# How a nanobody meets a bacterial cyclic nucleotide-binding domain

The surface this nanobody covers lies near the start of its target, a cyclic nucleotide-binding domain-containing protein from bacteria. At its heart is a greasy patch made of the target's Pro6, Phe7, Ile9 and Leu10. Acidic residues border it (Asp5, Glu11, Glu12, Glu14 and Asp90), and two basic ones, Arg85 and Lys93, sit close by. A binder here must cover grease and answer charge at once.

Every structure below is modelled, and every verdict on binding is a prediction drawn from a modelled interface, not a measurement.

Target sequence: MVEIDPFLILEEEEYEDGDVILKEGTSTDWIYIILEGRVRIQKSTPKGVVSITTLGEERVVGEMAFLEKGKVPRAASAVALGYVRLGVLDHDKLTKEYDSLSPVFKKLILTLVRRLRYVTDAAVRFITKQ

Starting nanobody sequence: QVQLVESGGGLVQAGGSLRLSCAASGSISNIFLMGWYRQAPGKERELVAAISIRFGSPYYADSVKGRFTISRDNAKNTVYLQMNSLKPEDTAVYYCAARIRGQYDAYWGQGTQVTVSS

The two are predicted to dock like this:
Amino acid sequence: MVEIDPFLILEEEEYEDGDVILKEGTSTDWIYIILEGRVRIQKSTPKGVVSITTLGEERVVGEMAFLEKGKVPRAASAVALGYVRLGVLDHDKLTKEYDSLSPVFKKLILTLVRRLRYVTDAAVRFITKQ
Amino acid sequence: QVQLVESGGGLVQAGGSLRLSCAASGSISNIFLMGWYRQAPGKERELVAAISIRFGSPYYADSVKGRFTISRDNAKNTVYLQMNSLKPEDTAVYYCAARIRGQYDAYWGQGTQVTVSS
Repeated sequence: MVEIDPFLILEEEEYEDGDVILKEGTSTDWIYIILEGRVRIQKSTPKGVVSITTLGEERVVGEMAFLEKGKVPRAASAVALGYVRLGVLDHDKLTKEYDSLSPVFKKLILTLVRRLRYVTDAAVRFITKQ
Repeated sequence: QVQLVESGGGLVQAGGSLRLSCAASGSISNIFLMGWYRQAPGKERELVAAISIRFGSPYYADSVKGRFTISRDNAKNTVYLQMNSLKPEDTAVYYCAARIRGQYDAYWGQGTQVTVSS
């Protein structure tokens, strides 16, 4: 796993079981790293809430909205499973690094983000058999 | 304001050990992260190790894992870097750094020289 410089962390936040860290449908683009605990990624459907995946320590949360600069509402919610501690990553520094990339590399990243959204939607439809 | 004072640098032969200390003073109650960076001549400053002040969780660069240990003494507001099995490539100025909740910029010490002779 690629290590992130811990000084990219500007704040630490704590969450209890069931707390909503990121809410589906919002236009925020905060990005986090999991310092302790597990986070469930889930999506609302007409048949209820579907768990897409569970993320553990050292995993990044919120990257899709960050890479899309908050222009696309968050595709899923992030919810704490038990006690969770997050590092709030330096949004300004990460934005400057992203903006310094070549146009081709930015296009490659956004292509992957859009494909991930497509695959996520397809997986939810499969799980709900709709 | 936070002041960071490093100590413990010096000259040591390859294979030897040194222990660096960084004492924090001033408005220290909101420090949540402290650590060490190093900069060799002509190179970019790089992370060596860091530790969560509240939780004690350590972080290490790959190049020092297994050789260096970071620790804290919260009663003294001090972090330590135990450097074992030192190599000439560990030669650098070592800087203490701290992050304070609610502040964008990190605080930095003045640095302490570590020189490892072959």

Residues are numbered sequentially along each chain. In the starting nanobody, Phe32 and Leu33 of the first binding loop (CDR1) cover the greasy patch. In CDR2, Arg54 forms a salt bridge with the target's Glu14, and Phe55 rests on Glu12 and Arg85. In CDR3, the side chain of Arg99 hydrogen-bonds to the target's backbone at Phe7 and Ile9, while Tyr104 reaches Leu10 and Asp90. Each round changes the parent, the best design so far, and compares the result with it.

## Round 1: F32R, F55W and Y59M

With these three substitutions, the nanobody is predicted to bind much more weakly. In the parent, Phe32 covers the target's Ile9, Leu10, Glu11 and Glu12, Phe55 lies against Glu12 and Arg85, and Tyr59 in CDR2 touches Pro6. The model cannot place the variant reliably, so its new contacts cannot be read. One likely problem is F32R, which puts a charge where an aromatic ring covered greasy residues, but the three effects cannot be separated. The starting design remains the parent.

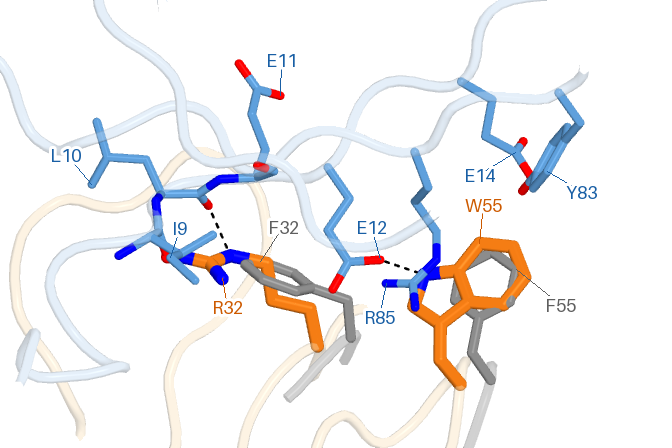
F32R and F55W near the target's Ile9, Leu10, Glu11, Glu12, Glu14, Tyr83 and Arg85, with the old side chains in gray, the new ones in orange and the target's residues in blue. Only one of the repeated predictions is pictured each time, with dashes for its possible hydrogen bonds; the text counts only contacts that most of the models share.

## Round 2: S52T, F55N and A97L

Predicted binding is sharply reduced by this trio. The parent's Ser52 only grazes the target's Glu12 and Arg85, Phe55 packs against the same pair, and Ala97, in CDR3, sits on Phe7. Again the variant has no dependable placement. Leu97 is bulkier than alanine and may crowd the target's Phe7, though the other two changes could matter as much. The parent is unchanged.

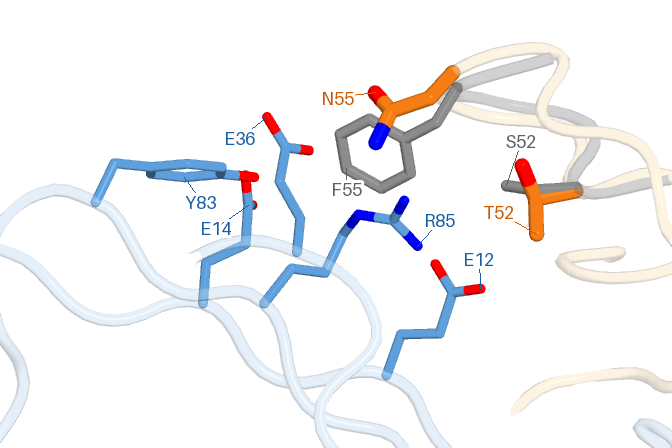
F55N and S52T, with the variant laid onto the earlier design's pose, near the target's Glu12, Glu14, Glu36, Tyr83 and Arg85.

## Round 3: L33V and G102L

This pair is predicted to be harmful. Val33 keeps the contacts of Leu33 with the target's Pro6 and Phe7. At position 102 in CDR3, glycine's backbone hydrogen bond to Glu11 gives way to a backbone-to-backbone one with Leu10, and the new leucine side chain lies against Glu11. Elsewhere, Arg99 gains a salt bridge with the target's Asp90, but Tyr104 loses its hydrogen bond there. A greasy leucine beside an acidic glutamate is a poor match, which may be part of the cost. The parent stays as it was.

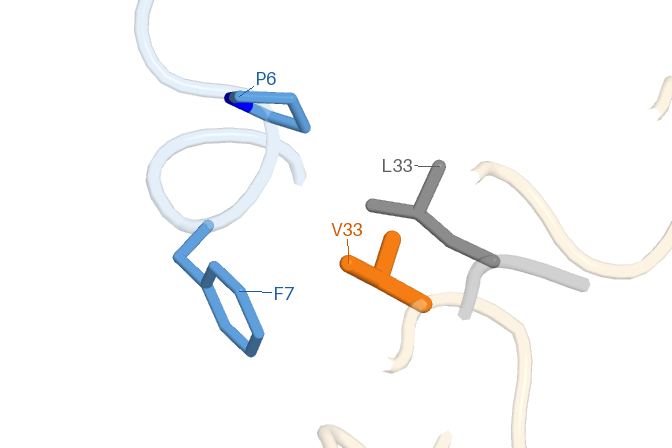
L33V beside the target's Pro6 and Phe7.

## Round 4: S52L, F55H and R101V

Together, these substitutions are predicted to make the nanobody bind more tightly. Leu52 now packs on the target's Ile9, whereas Ser52 made only slight contact with the surface. His55 touches Leu35, Glu57 and Arg85 only lightly, and so gives up much of what Phe55 held. In CDR3, Val101 rests on Glu11, which Arg101 merely brushed. There are losses too: Tyr37 and Tyr104 drop their hydrogen bonds to the target's Asp5 and Asp90. Greasy Leu52 meeting greasy Ile9 is a plausible gain, but no single change can claim the credit. All three are carried forward in the new parent.

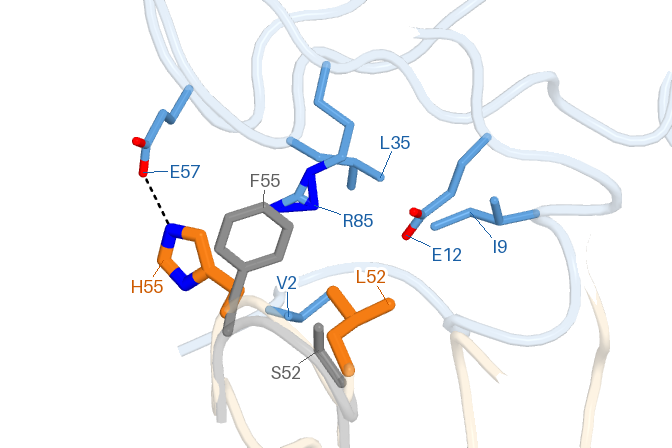
F55H and S52L, with the old binder laid onto the new pose, near the target's Val2, Ile9, Glu12, Leu35, Glu57 and Arg85.

## Round 5: L33V, R54K and G102L

Two substitutions seen earlier return with R54K, and predicted binding is reduced. Arg54 has a salt bridge with the target's Glu14 while sitting close to Arg85, which carries the same charge. Lys54 stays near Arg85 but loses the salt bridge. Val33 again holds Pro6 and Phe7. Leu102 packs on Glu11 in place of glycine's backbone hydrogen bond, and Arg99 no longer bonds to the backbone of Ile9. The lost polar links may explain the result, although the substitutions responsible cannot be told apart. The parent from round 4 stands.

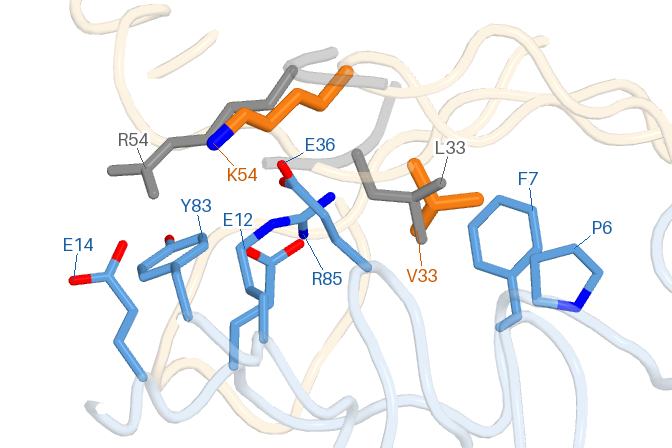
R54K and L33V near the target's Pro6, Phe7, Glu12, Glu14, Glu36, Tyr83 and Arg85.

## Round 6: L52R, Y59F and V101I

The variant is predicted to bind much more weakly. Before the change, Leu52 packs on the target's Ile9, Tyr59 lies across Val2, Ile4, Asp5 and Pro6, and Val101 rests on Glu11. Afterwards the model offers no trustworthy arrangement to compare. L52R is a reasonable suspect, since it brings a charge to a spot where leucine met a greasy neighbor, but Y59F and V101I are not cleared. None of the three is kept.

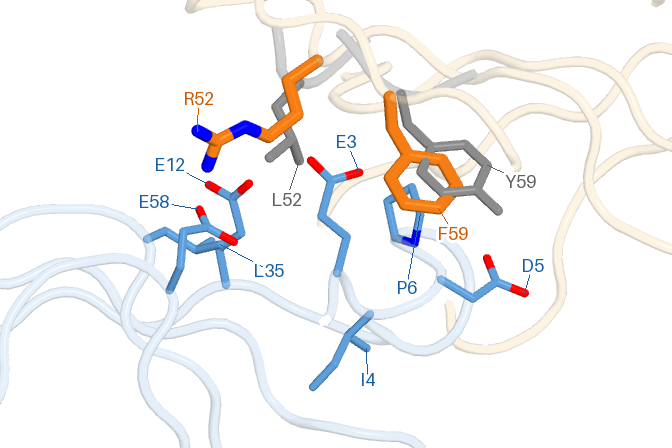
Y59F and L52R near the target's Glu3, Ile4, Asp5, Pro6, Glu12, Leu35 and Glu58.

## Round 7: G35F, A50N and Y59N

Predicted binding falls steeply here. Gly35 in CDR1 lightly touches the target's Phe7, Ala50 in CDR2 packs on Pro6 and Phe7, and Tyr59 spans Val2, Ile4, Asp5 and Pro6. The variant's own contacts are too uncertain to describe. Phenylalanine is far larger than glycine, so G35F may not fit in so close a space; the two asparagines may also contribute. The parent does not change.

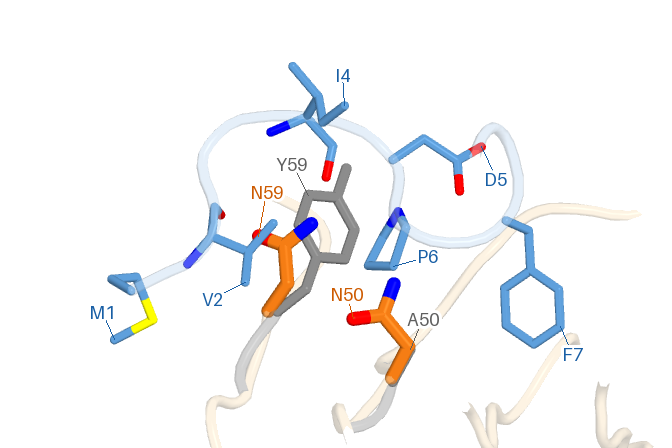
Y59N and A50N, with the variant laid onto the earlier design's pose, near the target's Met1, Val2, Ile4, Asp5, Pro6 and Phe7.

## Round 8: F32L, R54K and R99K

This combination is predicted to be helpful. Leu32 keeps every contact of Phe32, on the target's Ile9, Leu10, Glu11 and Glu12. Lys54 makes only light contact with Glu14, losing the salt bridge but also leaving the like-charged Arg85. The side chain of Lys99 still hydrogen-bonds to the backbone of Phe7, though not to that of Ile9. Meanwhile Tyr37 regains its hydrogen bond to Asp5, and Leu52 shifts from Ile9 to Leu35. Less repulsion around Arg85 may contribute, but the three changes are not separated. All of them join the parent.

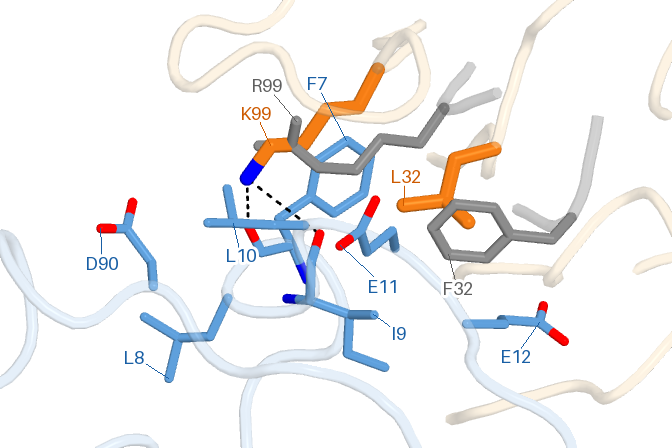
F32L and R99K near the target's Phe7, Leu8, Ile9, Leu10, Glu11, Glu12 and Asp90.

## Round 9: L52F and K54D

Predicted binding is reduced by this pair, even though one new side chain gains contacts. Phe52 reaches the target's Pro6, Ile9, Glu12 and Leu35, where Leu52 held only Leu35. Asp54, by contrast, has no steady partner. Leu32 loses Leu10 and Glu11, and Ser57 loses its hydrogen bond to Arg85. K54D places a negative charge in an acidic neighborhood near Glu14, a likely penalty, while the effect of L52F alone remains unknown. The round 8 design is still the parent.

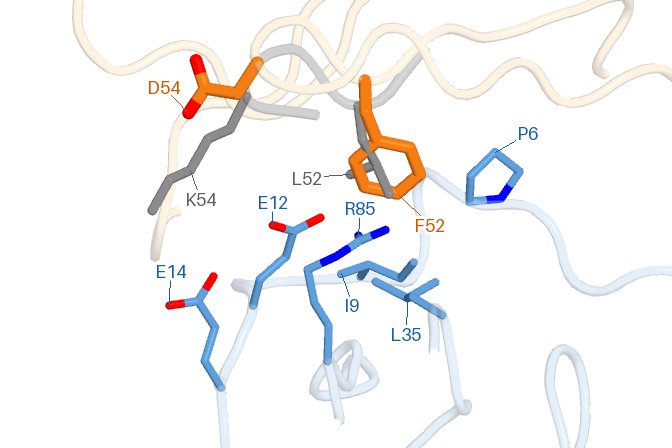
L52F and K54D near the target's Pro6, Ile9, Glu12, Glu14, Leu35 and Arg85.

## Round 10: L52M, H55E and Y104F

These three substitutions are predicted to be very harmful. Met52 packs on the target's Glu12 instead of Leu35. His55 had a hydrogen bond to Glu14 and lay against Arg85; Glu55 forms a salt bridge with Arg85 but sits close to the like-charged Glu12 and Glu14. Phe104 keeps Asp90 and loses Leu10. Repulsion between Glu55 and its acidic neighbors may outweigh the new salt bridge, though the other changes could share the blame. Nothing is carried forward.

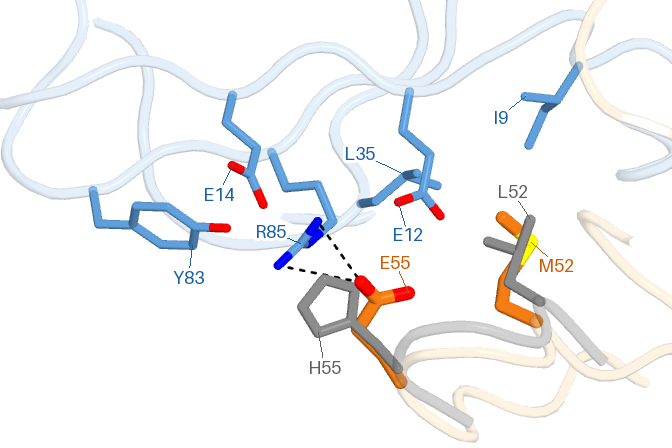
H55E and L52M near the target's Ile9, Glu12, Glu14, Leu35, Tyr83 and Arg85.

## Round 11: L32A and K54H

The outcome is a large predicted loss of binding. Leu32 covers the target's Ile9, Leu10, Glu11 and Glu12, and Lys54 lightly touches Glu14. The model gives no reliable view of what replaces those contacts. Alanine is much smaller than leucine and would cover less of the greasy patch, which makes L32A a fair suspect, but K54H came with it. The parent is kept.

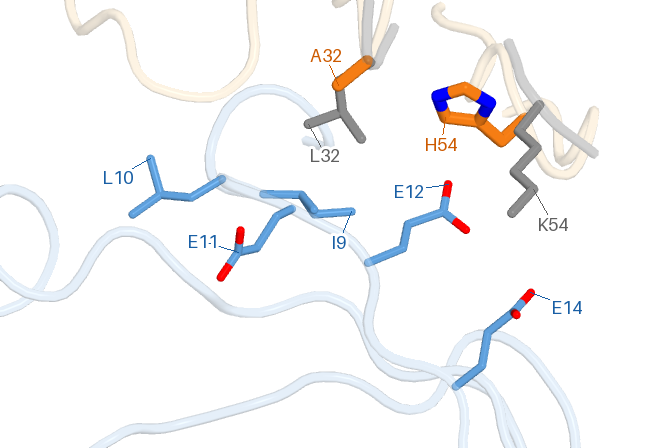
L32A and K54H, with the variant laid onto the earlier design's pose, near the target's Ile9, Leu10, Glu11, Glu12 and Glu14.

## Round 12: L32Y, M34S and Y104D

With this set, the nanobody is predicted to bind much more weakly. Leu32 covers the same four target residues as before, Met34 in CDR1 just reaches Phe7, and Tyr104 packs on Leu10 and Asp90. No dependable pose shows the replacements at work. Y104D would set one negative charge near another, the target's Asp90, and that may hurt; the two CDR1 changes cannot be ruled out. The parent remains that of round 8.

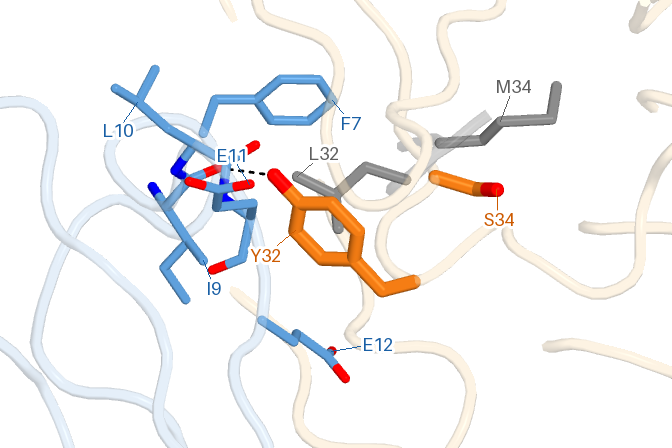
L32Y and M34S near the target's Phe7, Ile9, Leu10, Glu11 and Glu12.

## Round 13: Q103A and Y104S

Predicted binding is improved by these neighboring CDR3 substitutions. Ala103 makes the same light contact with the target's Leu10 as Gln103 did. Tyr104 packed on Leu10 and Asp90; Ser104 instead hydrogen-bonds to Asp90, and its backbone bonds to Lys93. One drawback is that Lys99 now lies near the like-charged Lys93. A small polar serine suits a charged partner such as Asp90, which may help, although the pair was never split. Both changes enter the parent.

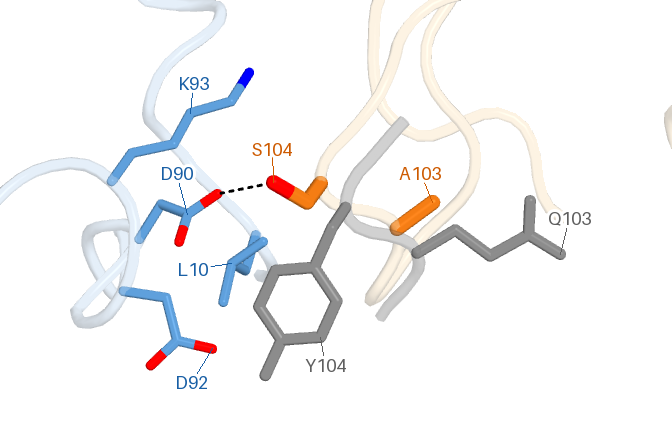
Y104S and Q103A near the target's Leu10, Asp90, Asp92 and Lys93.

## Round 14: L33G and A97S

This pair is predicted to be strongly harmful. Leu33 packs on the target's Pro6 and Phe7, but Gly33 only grazes Phe7. Ser97 stays on Phe7, as Ala97 did. Around them, Tyr37 loses its hydrogen bond to Asp5 and Leu47 leaves Pro6, while Leu52 gains Pro6 and Ile9. Glycine has no side chain with which to cover the greasy patch, a likely reason for the loss, though A97S is not excluded. The round 13 design stays the parent.

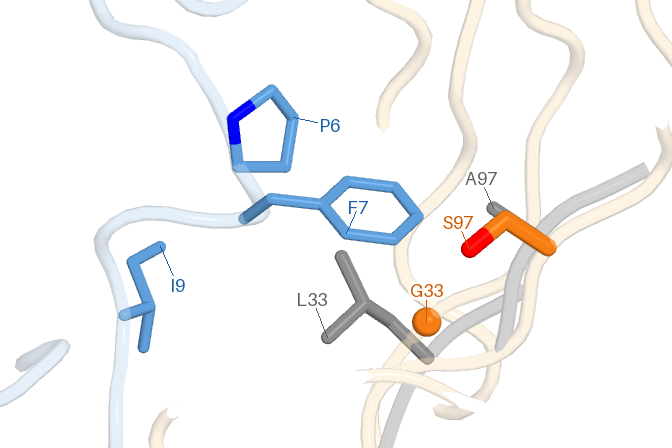
L33G and A97S near the target's Pro6, Phe7 and Ile9.

## Round 15: L33V, H55G and I100L

Predicted binding is essentially unchanged. Val33 holds the target's Pro6 and Phe7, as Leu33 does. Gly55 offers a backbone hydrogen bond to Arg85 in place of histidine's hydrogen bond to Glu14 and its packing on Arg85. Leu100 brushes Leu10 just as Ile100 did. Leu52 gains Ile9, while Tyr37 loses its bond to Asp5. Valine is still greasy, so it may serve almost as well as leucine, but offsetting effects are possible. With no clear gain, the parent is retained.

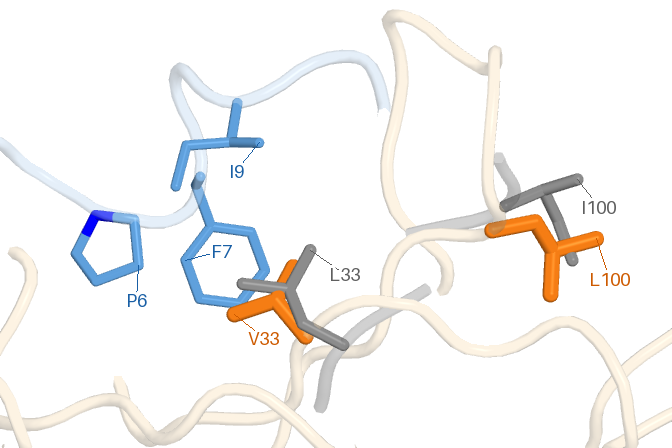
L33V and I100L near the target's Pro6, Phe7 and Ile9.

## Round 16: K54R, K99Q and A103L

The trio is predicted to bind much more weakly. Arg54 keeps the salt bridge that Lys54 has with the target's Glu14 in this parent, and Leu103 touches Leu10 as lightly as Ala103 did. The clear change is at position 99: lysine's side chain hydrogen-bonds to the backbone of Phe7 and Ile9, whereas Gln99 only packs on Phe7. Losing those bonds is the likeliest cause the contacts suggest, but not a proven one. The parent is not replaced.

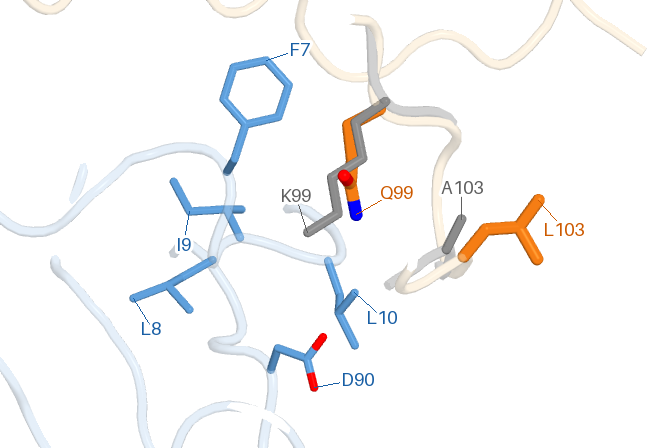
K99Q and A103L near the target's Phe7, Leu8, Ile9, Leu10 and Asp90.

## The best design

The overall best is the design from round 13. It carries S52L, F55H and R101V from round 4, F32L, R54K and R99K from round 8, and Q103A and Y104S. It is predicted to bind far more tightly than the starting nanobody, with a confidently modelled interface.

Best nanobody sequence: QVQLVESGGGLVQAGGSLRLSCAASGSISNILLMGWYRQAPGKERELVAAILIKHGSPYYADSVKGRFTISRDNAKNTVYLQMNSLKPEDTAVYYCAAKIVGASDAYWGQGTQVTVSS

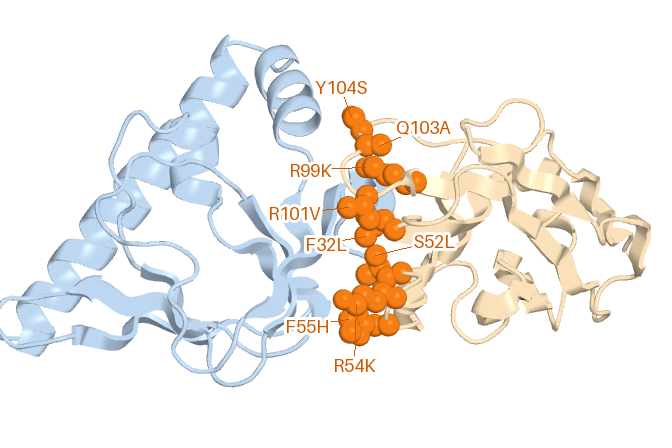
The whole final complex, with the target in pale blue, the binder in pale orange and the side chains that differ from the start as orange spheres.

## What this target wants from a binder

The predictions favor greasy side chains over the target's Pro6, Phe7, Ile9 and Leu10. At binder position 32, leucine and phenylalanine both serve, while arginine, alanine and tyrosine appear only in losing combinations. Position 33 wants leucine; valine keeps the contacts and was tolerated once, but glycine loses most of them. Small Ala97 fits against Phe7, and neither leucine nor serine there came with a gain. Leu52 is also favored over the arginine, phenylalanine and methionine tried in its place.

Around that patch, charge and polarity matter. A basic residue at position 54 can pair with the target's Glu14, and aspartate is best avoided. Position 55 accepts histidine, perhaps glycine, but glutamate risks repulsion from Glu12 and Glu14. At position 99, a lysine or arginine side chain can hold the target's backbone, which glutamine fails to do. Serine at position 104 suits Asp90, where another acid is a poor prospect.

Two positions call for caution. Gly102 is best left alone, since leucine there accompanied two losses, and so is Tyr59, whose replacements all came in losing sets. Because nearly every substitution was tried in company, these are leanings to test one at a time, not settled rules.